# Reading a minibinder interface on the MO25-like protein At5g47540

The binder covers a mostly helical surface of the plant MO25-like protein At5g47540, where nonpolar side chains and a tyrosine lie among charged residues and loops. It is a 67-residue minibinder that meets this surface with two helices.

Target sequence: MKGLFKSKPRTPVDIVRQTRDLLIYADRSSDSREAKREEKMAELFKNIRELKCILYGNSESEPVSEACAQLTHEFFRENTLRLLITCLPKLNLEARKDATQVVANLQRQQVNSRLIASDYLETNLDLMDILVAGYENTDMALHYGAMLRECIRHQTVAR

Starting binder: MSHLEQLFNGFLRYFRQYFPLAKRDDREAAAIAGSLAVSLNAQIRVFRGDGDNRTADRQARMLRDAQ

The predicted pose of the binder on its target:
């Protein structure tokens, strides 16, 4: 008798790690006729929405500080932010909007009274160049522009 | 040149590309030029907040001249 085992709810860290794996998968060459690829992309879009809901809350619940901190800490590991930003052209419209909001919220998150996003950007300045280059494509420009605007507000003094 | 100044120059380069199209009633270009203008002004405010009014004034003139 199979299928009676109860699956555990995913932690914020689990969701980030699974999202990172899906972003890596999405970076491969596309085969639009492959049903498995379509299923994986749908899973990616759903996970991005869930990250947004953790960070912003929903109509039934406020954001939980510990969940936001776990999400934020893990999201700035293993280049997950860079993966999301570079994957943006492969996302559908709703996922692009959700990703933009995720990135924007992460810029405001503090873990142990530190703005992790600011620390990350100081050591990954080329990411800012990638975001500015997004203005080259009219379809992507406003998404990358919104991300950039949030990054600039938290930028440390230039040296 | 600081990274913030390099970033400002990148925004301004794209602003110069989109703003003329916005003046010719291209709605999409107008939205993009508006996004660029917000970022350009935000960077000017960073330099003013740091007390570097000379850089901020220079950048404000550059943005004005691009319009």
């Amino acid at each position: 008798m199979k299928g009676l085992f109860k699956s555990k709810p995913r932690t914020p860290v689990d969701i980030v790690r699974q999202t990172r794996d899906l972003l890596i998968y999405a970076d491969r060459s596309s085969d639009s006729r492959e049903a498995k690829r379509e299923e994986k992309m749908a899973e990616l879009f759903k996970n991005i929405r869930e990250l947004k809901c953790i960070l912003y809350g929903n109509s039934e619940s406020e954001p939980v500080s510990e969940a936001c901190a776990q999400l934020t800490h893990e999201f700035f590991r293993e280049n997950t932010l860079r993966l999301l930003i570079t994957c943006l052209p492969k996302l559908n419209l709703e996922a692009r909007k959700d990703a933009t909001q995720v990135v924007a919220n992460l810029q405001r998150q503090q873990v142990n009274s530190r703005l992790i996003a600011s620390d990350y950007l100081e050591t990954n300045l080329d990411l800012m160049d990638i975001l500015v280059a997004g203005y080259e494509n009219t379809d992507m420009a406003l998404h990358y522009g919104a991300m950039l605007r949030e990054c600039i507000r938290h930028q440390t003094v230039a040296r | 040149m600081s990274h913030l100044e390099q970033l400002f120059n990148g925004f301004l380069r794209y602003f110069r590309q989109y703003f003329p199209l916005a003046k010719r009633d291209d709605r999409e270009a107008a939205a993009i030029a508006g996004s660029l203008a917000v970022s350009l002004n935000a960077q000017i405010r960073v330099f003013r907040g740091d007390g570097d009014n000379r850089t901020a004034d220079r950048q404000a003139r550059m943005l004005r001249d691009a319009q």

Every structure here, and every verdict on binding, is computed rather than measured. Each step mutates the incumbent, the best design so far. Residues named with numbers up to 67 are the binder's, and those from 125 upward are the target's.

## Step 1: L7V/Y14M

Problem: On helix 1, Leu7 touches target Met128, while Tyr14 lies against Val132, Ala133 and Tyr135 and hydrogen-bonds to Glu136. What does L7V/Y14M do?

Solution: Predicted binding is far weaker, and no reliable pose emerges. Shortening the leucine and removing the ring probably strips away packing.

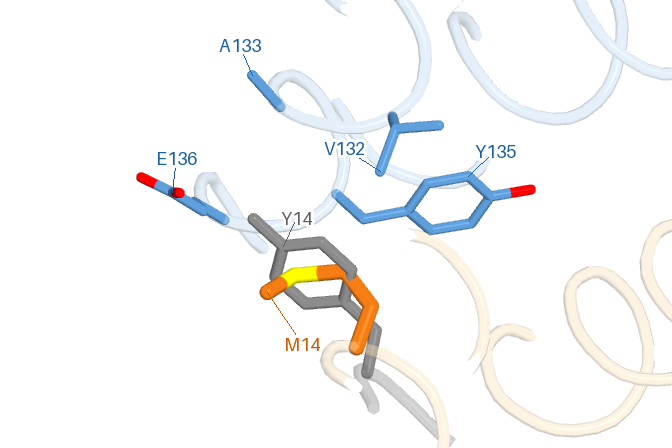
Y14M near Tyr135 and Glu136, with the old side chain gray, the new one orange and target residues blue. Only one of the repeated predictions is pictured each time, with dashes for its possible hydrogen bonds; the description keeps to bonds found in a majority of the models.

## Step 2: Y14F/I32V

Problem: Tyr14 bonds to Glu136, and Ile32 on helix 2 touches Tyr135, Thr138, Ala141 and Leu142. How does Y14F/I32V fare?

Solution: It gives much weaker predicted binding. Phe14 keeps the packing but lacks the hydrogen bond, and Val32 loses Thr138 and Leu142. Either small deletion could be responsible.

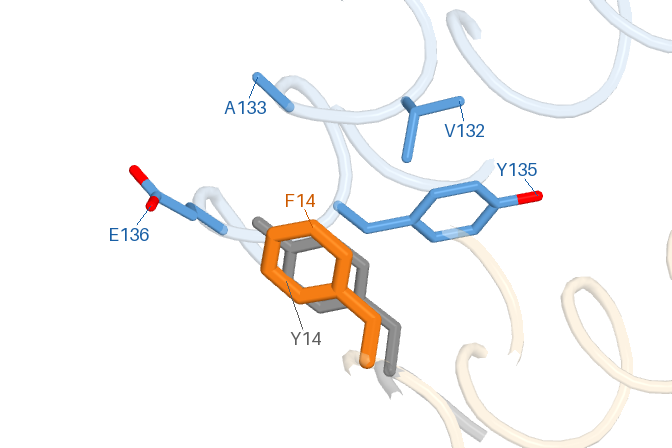
Y14F beside target Val132, Tyr135 and Glu136.

## Step 3: Y14F/S39N

Problem: Ser39 only grazes Tyr135, Arg149 and Ile152. What happens when Y14F/S39N changes both it and the partner of Glu136?

Solution: Predicted binding is again far weaker, with placement uncertain. The missing tyrosine hydroxyl is a suspect shared with step 2, though it is not tested alone.

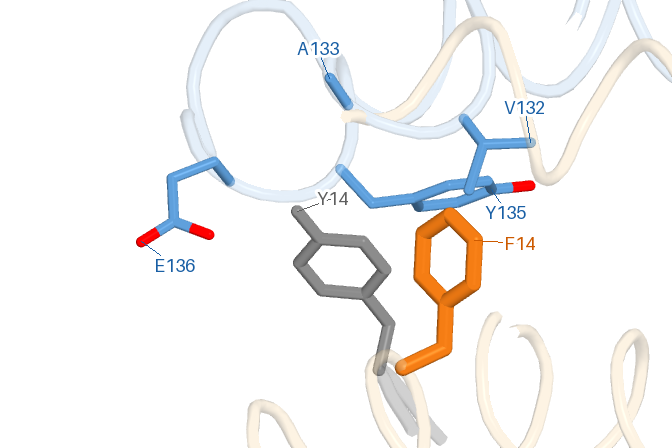
Y14F laid onto the earlier pose, near target Tyr135 and Glu136.

## Step 4: I32H/S35M/L36F

Problem: Ile32 and Leu36 rest against Tyr135, and Ser35 hydrogen-bonds to it. What follows from I32H/S35M/L36F?

Solution: Binding is predicted to be much weaker, and the complex cannot be modelled dependably. The larger side chains may crowd the target tyrosine.

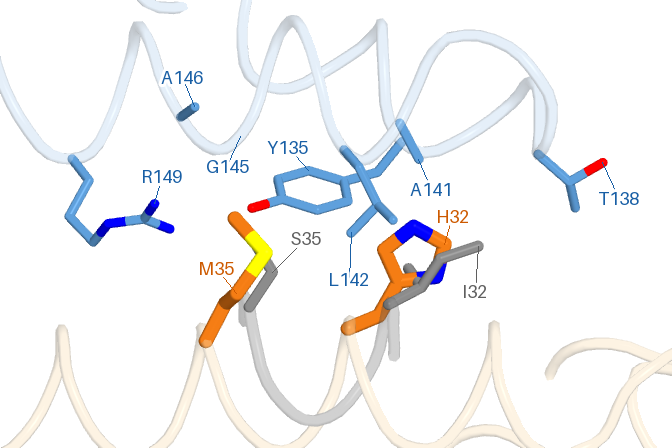
I32H/S35M laid onto the earlier pose, near target Tyr135 and Leu142.

## Step 5: Y14N/I32V

Problem: Tyr14 and Ile32 reach Tyr135 from different helices. How does Y14N/I32V compare?

Solution: Far weaker binding is predicted, without a trustworthy pose. Asparagine can hydrogen-bond, but probably lacks tyrosine's reach. The starting design remains the incumbent.

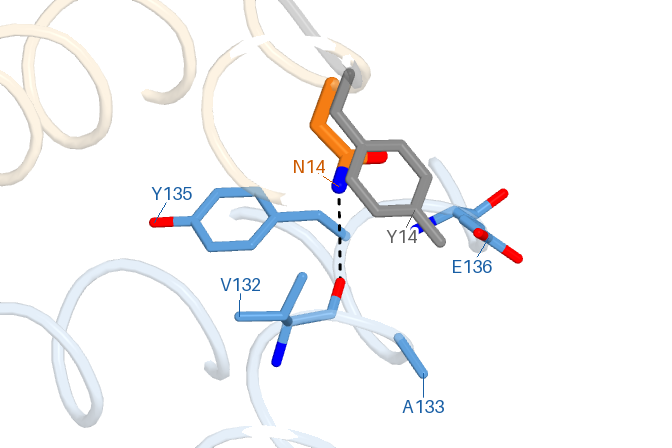
Y14N beside target Val132, Tyr135 and Glu136.

## Step 6: V38D/G49R

Problem: On helix 2, Val38 touches Arg149, while Gly49 has no steady partner. What does V38D/G49R do?

Solution: Predicted binding is stronger, and this variant becomes the incumbent. Asp38 still touches Arg149, and Arg49 hydrogen-bonds to the backbone of Arg153 and Gln155. Among other shifts, Ser35 gains a bond to Arg149 and Ile32 loses Leu142. Arginine's reach and a negative charge near Arg149 may both help.

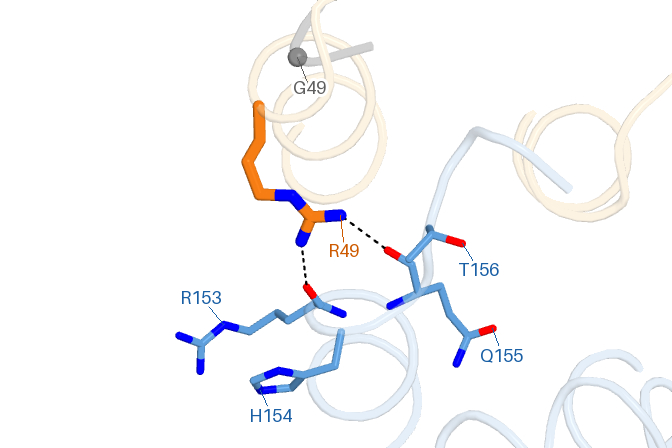
G49R beside target Arg153 and Gln155.

## Step 7: S35Y/S39Y/V46R

Problem: Ser35 and Ser39 now both hydrogen-bond to Tyr135 and Arg149, and Val46 touches Ile152. What comes of S35Y/S39Y/V46R?

Solution: Predicted binding weakens sharply. The binder adopts a different pose, with Tyr35 bonding to Arg153, Tyr39 against Gln155 and Val157, and Arg46 scarcely engaged. The rings probably cannot fit where the serines sit.

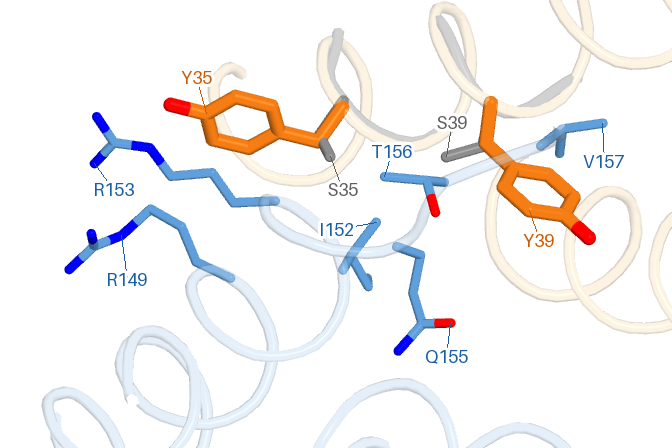
S35Y/S39Y near target Arg153 and Gln155, with the old binder laid onto the new pose.

## Step 8: S2D/S35A

Problem: Ser2, in a loop, makes no lasting contact, whereas Ser35 bonds to Tyr135 and Arg149. How does S2D/S35A fare?

Solution: The result is far weaker predicted binding. Asp2 stays unengaged, Ala35 merely brushes Leu142, Ser39 loses its bond to Tyr135, and Asp38 leaves Arg149. This suggests that the Ser35 hydroxyl organizes its neighbors.

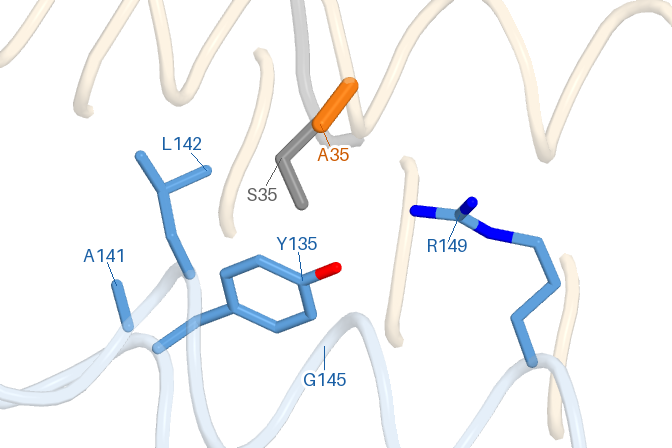
S35A among target Tyr135, Leu142 and Arg149.

## Step 9: L7K/E28Q/I32T

Problem: Leu7 touches Met128, Glu28 meets Thr138 near the like-charged Asp139, and Ile32 covers Tyr135, Thr138 and Ala141. What does L7K/E28Q/I32T do?

Solution: Modelled binding is much weaker. In a changed pose, Lys7 bonds to the Thr156 backbone, and Gln28 and Thr32 bond to Arg149. These bonds apparently cannot replace the original nonpolar packing.

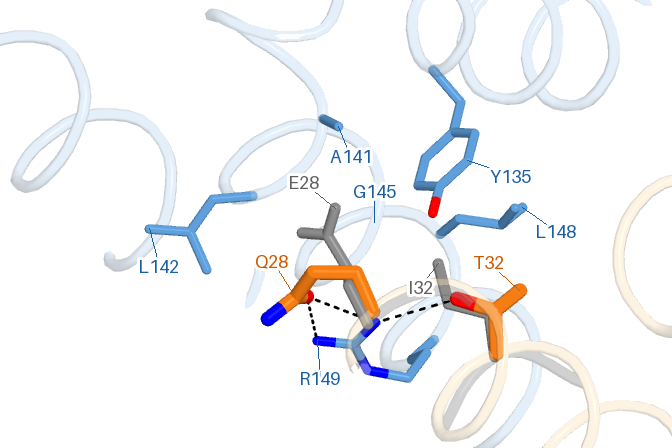
E28Q/I32T near target Tyr135 and Arg149, with the old binder laid onto the new pose.

## Step 10: E28I/D38A/R49E

Problem: Glu28 touches Thr138, Asp38 meets Arg149, and Arg49 bonds to target backbone. What is the effect of E28I/D38A/R49E?

Solution: Predicted binding is far weaker, and the binder's position is unclear. Glutamate cannot donate arginine's hydrogen bonds, which may contribute.

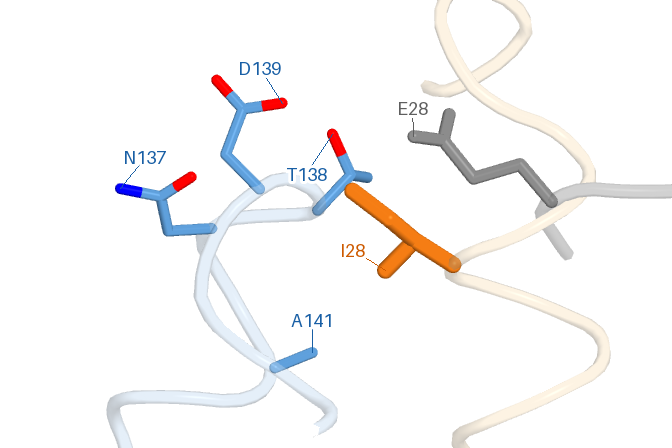
E28I laid onto the earlier pose, near target Thr138 and Asp139.

## Step 11: S35Q/D38S/R49Y

Problem: Ser35 and Asp38 both engage Arg149, while Arg49 reaches Arg153 and Gln155. How does S35Q/D38S/R49Y compare?

Solution: Much weaker binding is expected. With no convincing pose to inspect, disruption of these polar contacts is only a plausible explanation.

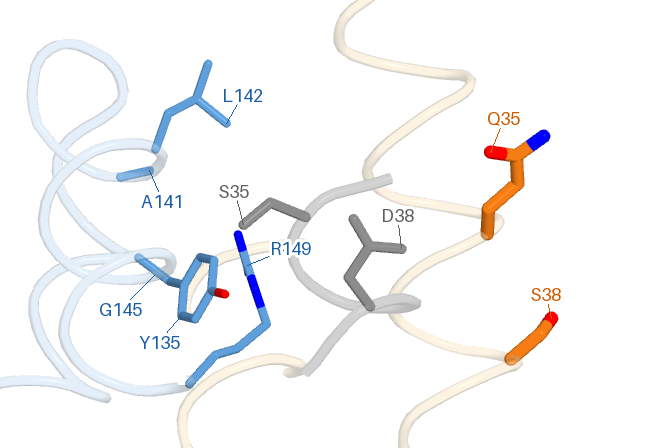
S35Q/D38S laid onto the earlier pose, near target Tyr135 and Arg149.

## Step 12: D25G/L40M/Q43I

Problem: Asp25, in a loop, and Leu40, on helix 2, lack steady target contacts, and Gln43 just brushes Ile152. What follows from D25G/L40M/Q43I?

Solution: Predicted binding is far stronger, so all three mutations join the incumbent. Ile43 settles against Ile152, and Ala42 switches from Arg149 to Ile152. Better nonpolar cover there is a likely reason, although Gly25 and Met40, still without steady contacts, could act indirectly.

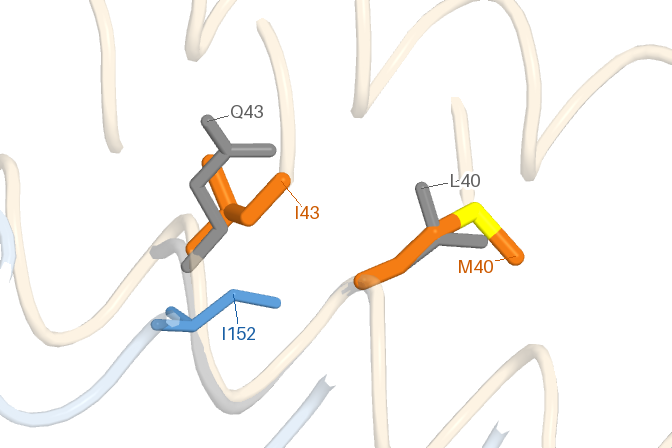
L40M/Q43I with target Ile152.

## Step 13: L36D/R49A

Problem: Leu36 leans on Tyr135, and Arg49 bonds to the backbone of Arg153 and Gln155. What does L36D/R49A do?

Solution: It makes predicted binding much weaker. Asp36 still touches Tyr135, but Ala49 has no partner and Phe11 loses Ile152. Both the lost bonds and a charge at a nonpolar position are probably costly.

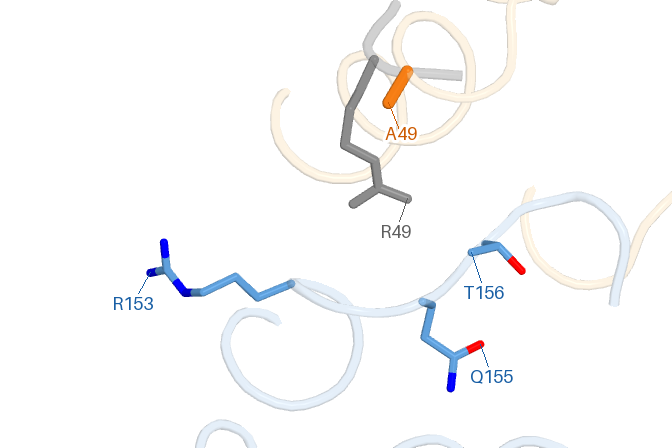
R49A beside target Arg153 and Gln155.

## Step 14: L36I/F47I

Problem: Leu36 contacts Tyr135, and Phe47 contacts Val157. How does L36I/F47I fare?

Solution: Computed binding is far weaker. Ile36 keeps Tyr135, but Ile47 loses Val157, Ala31 loses Leu142, and Ala42 loses Ile152. Both replacements are nonpolar, so shape and reach seem to matter too.

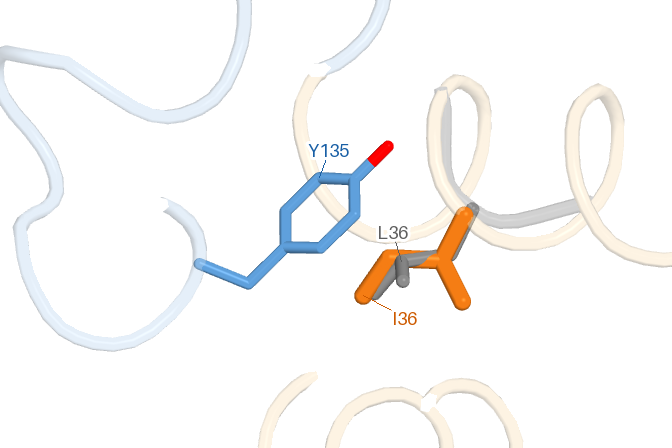
L36I beside target Tyr135.

## Step 15: D38N/R49P

Problem: Asp38 lies against Arg149, and Arg49 bonds to target backbone. What comes of D38N/R49P?

Solution: Predicted binding is weaker. Asn38 keeps its contact, while Pro49 makes none and both Ala42 and Val46 leave Ile152. Proline cannot supply arginine's bonds and may also distort the helix.

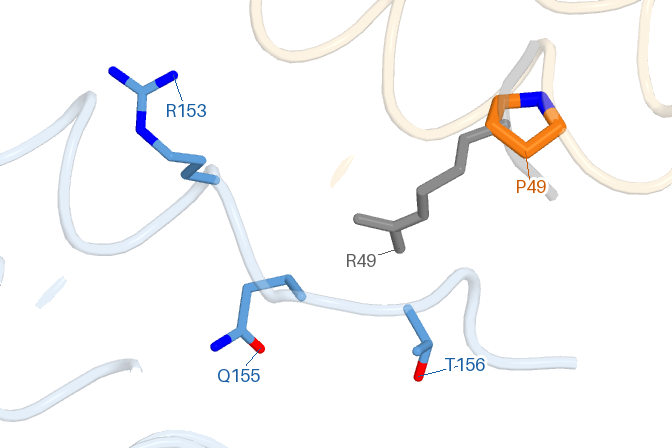
R49P beside target Arg153 and Gln155.

## Step 16: S35T/V46L

Problem: Ser35 bonds to Tyr135 and Arg149, and Val46 rests on Ile152. What is the effect of S35T/V46L?

Solution: Weaker binding is predicted. Thr35 keeps a bond to Tyr135 and touches Gly145, while Leu46 meets Gln155 instead of Ile152. Asp38 gains a salt bridge to Arg149, but Ser39 loses its hydrogen bonds. Even a little extra bulk seems to disturb this face.

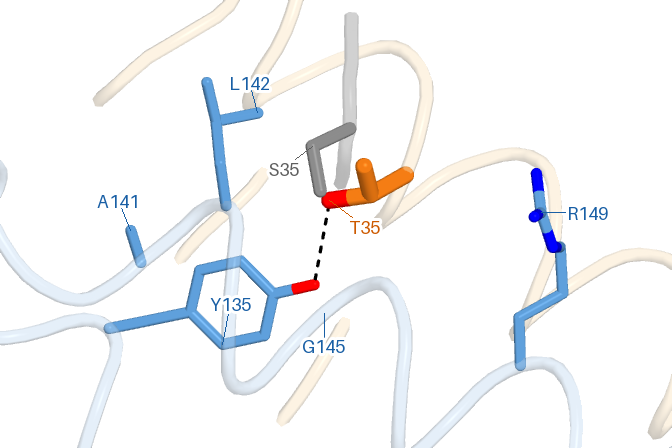
S35T among target Tyr135, Gly145 and Arg149.

## Step 17: H3N/E28L

Problem: His3 touches Leu125 and Met128 and bonds to Asp129, while Glu28 meets Thr138 near Asp139. What does H3N/E28L do?

Solution: Predicted binding is far weaker. Asn3 instead makes a backbone bond with Arg159, Leu28 keeps Thr138, and Ala42 loses Ile152. Losing the histidine's contacts may outweigh any relief of charge repulsion.

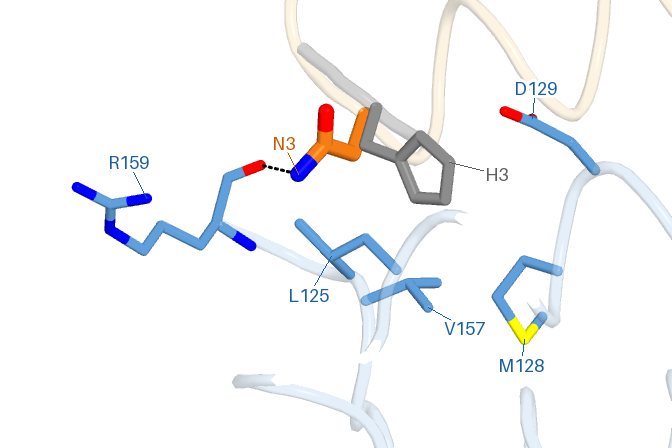
H3N with target Leu125, Met128, Asp129 and Arg159.

## What the predictions favor

The best design is the incumbent from step 12. It carries D25G/V38D/L40M/Q43I/G49R, and its predicted binding is far stronger than the start's.

Final binder: MSHLEQLFNGFLRYFRQYFPLAKRGDREAAAIAGSLADSMNAIIRVFRRDGDNRTADRQARMLRDAQ

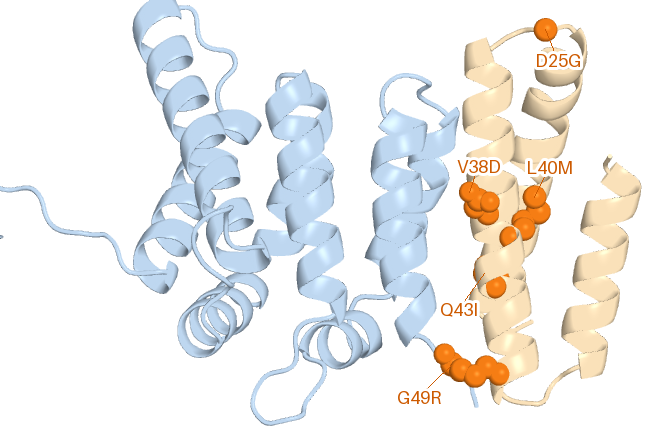
The final complex, with the target pale blue, the binder pale orange and side chains that differ from the start as orange spheres.

On helix 1, the predictions favor His3 near target Asp129, nonpolar Leu7 and Phe11 over the patch formed by Met128, Val132 and Leu148, and Tyr14 supplying both a ring and a hydroxyl for Glu136. Around target Tyr135, they favor aliphatic Ile32 and Leu36 alongside small hydrogen-bonding serines at 35 and 39.

Farther along helix 2, the preferred pattern is Asp38 beside Arg149, nonpolar Ala42, Ile43 and Val46 around Ile152, aromatic Phe47 on Val157, and a long hydrogen-bond donor, Arg49, reaching the target backbone.

Because every step combines mutations, these preferences are inferences. The predictions argue against enlarging the two serines, removing the hydroxyls at 14 and 35, making packing positions polar, or replacing Arg49.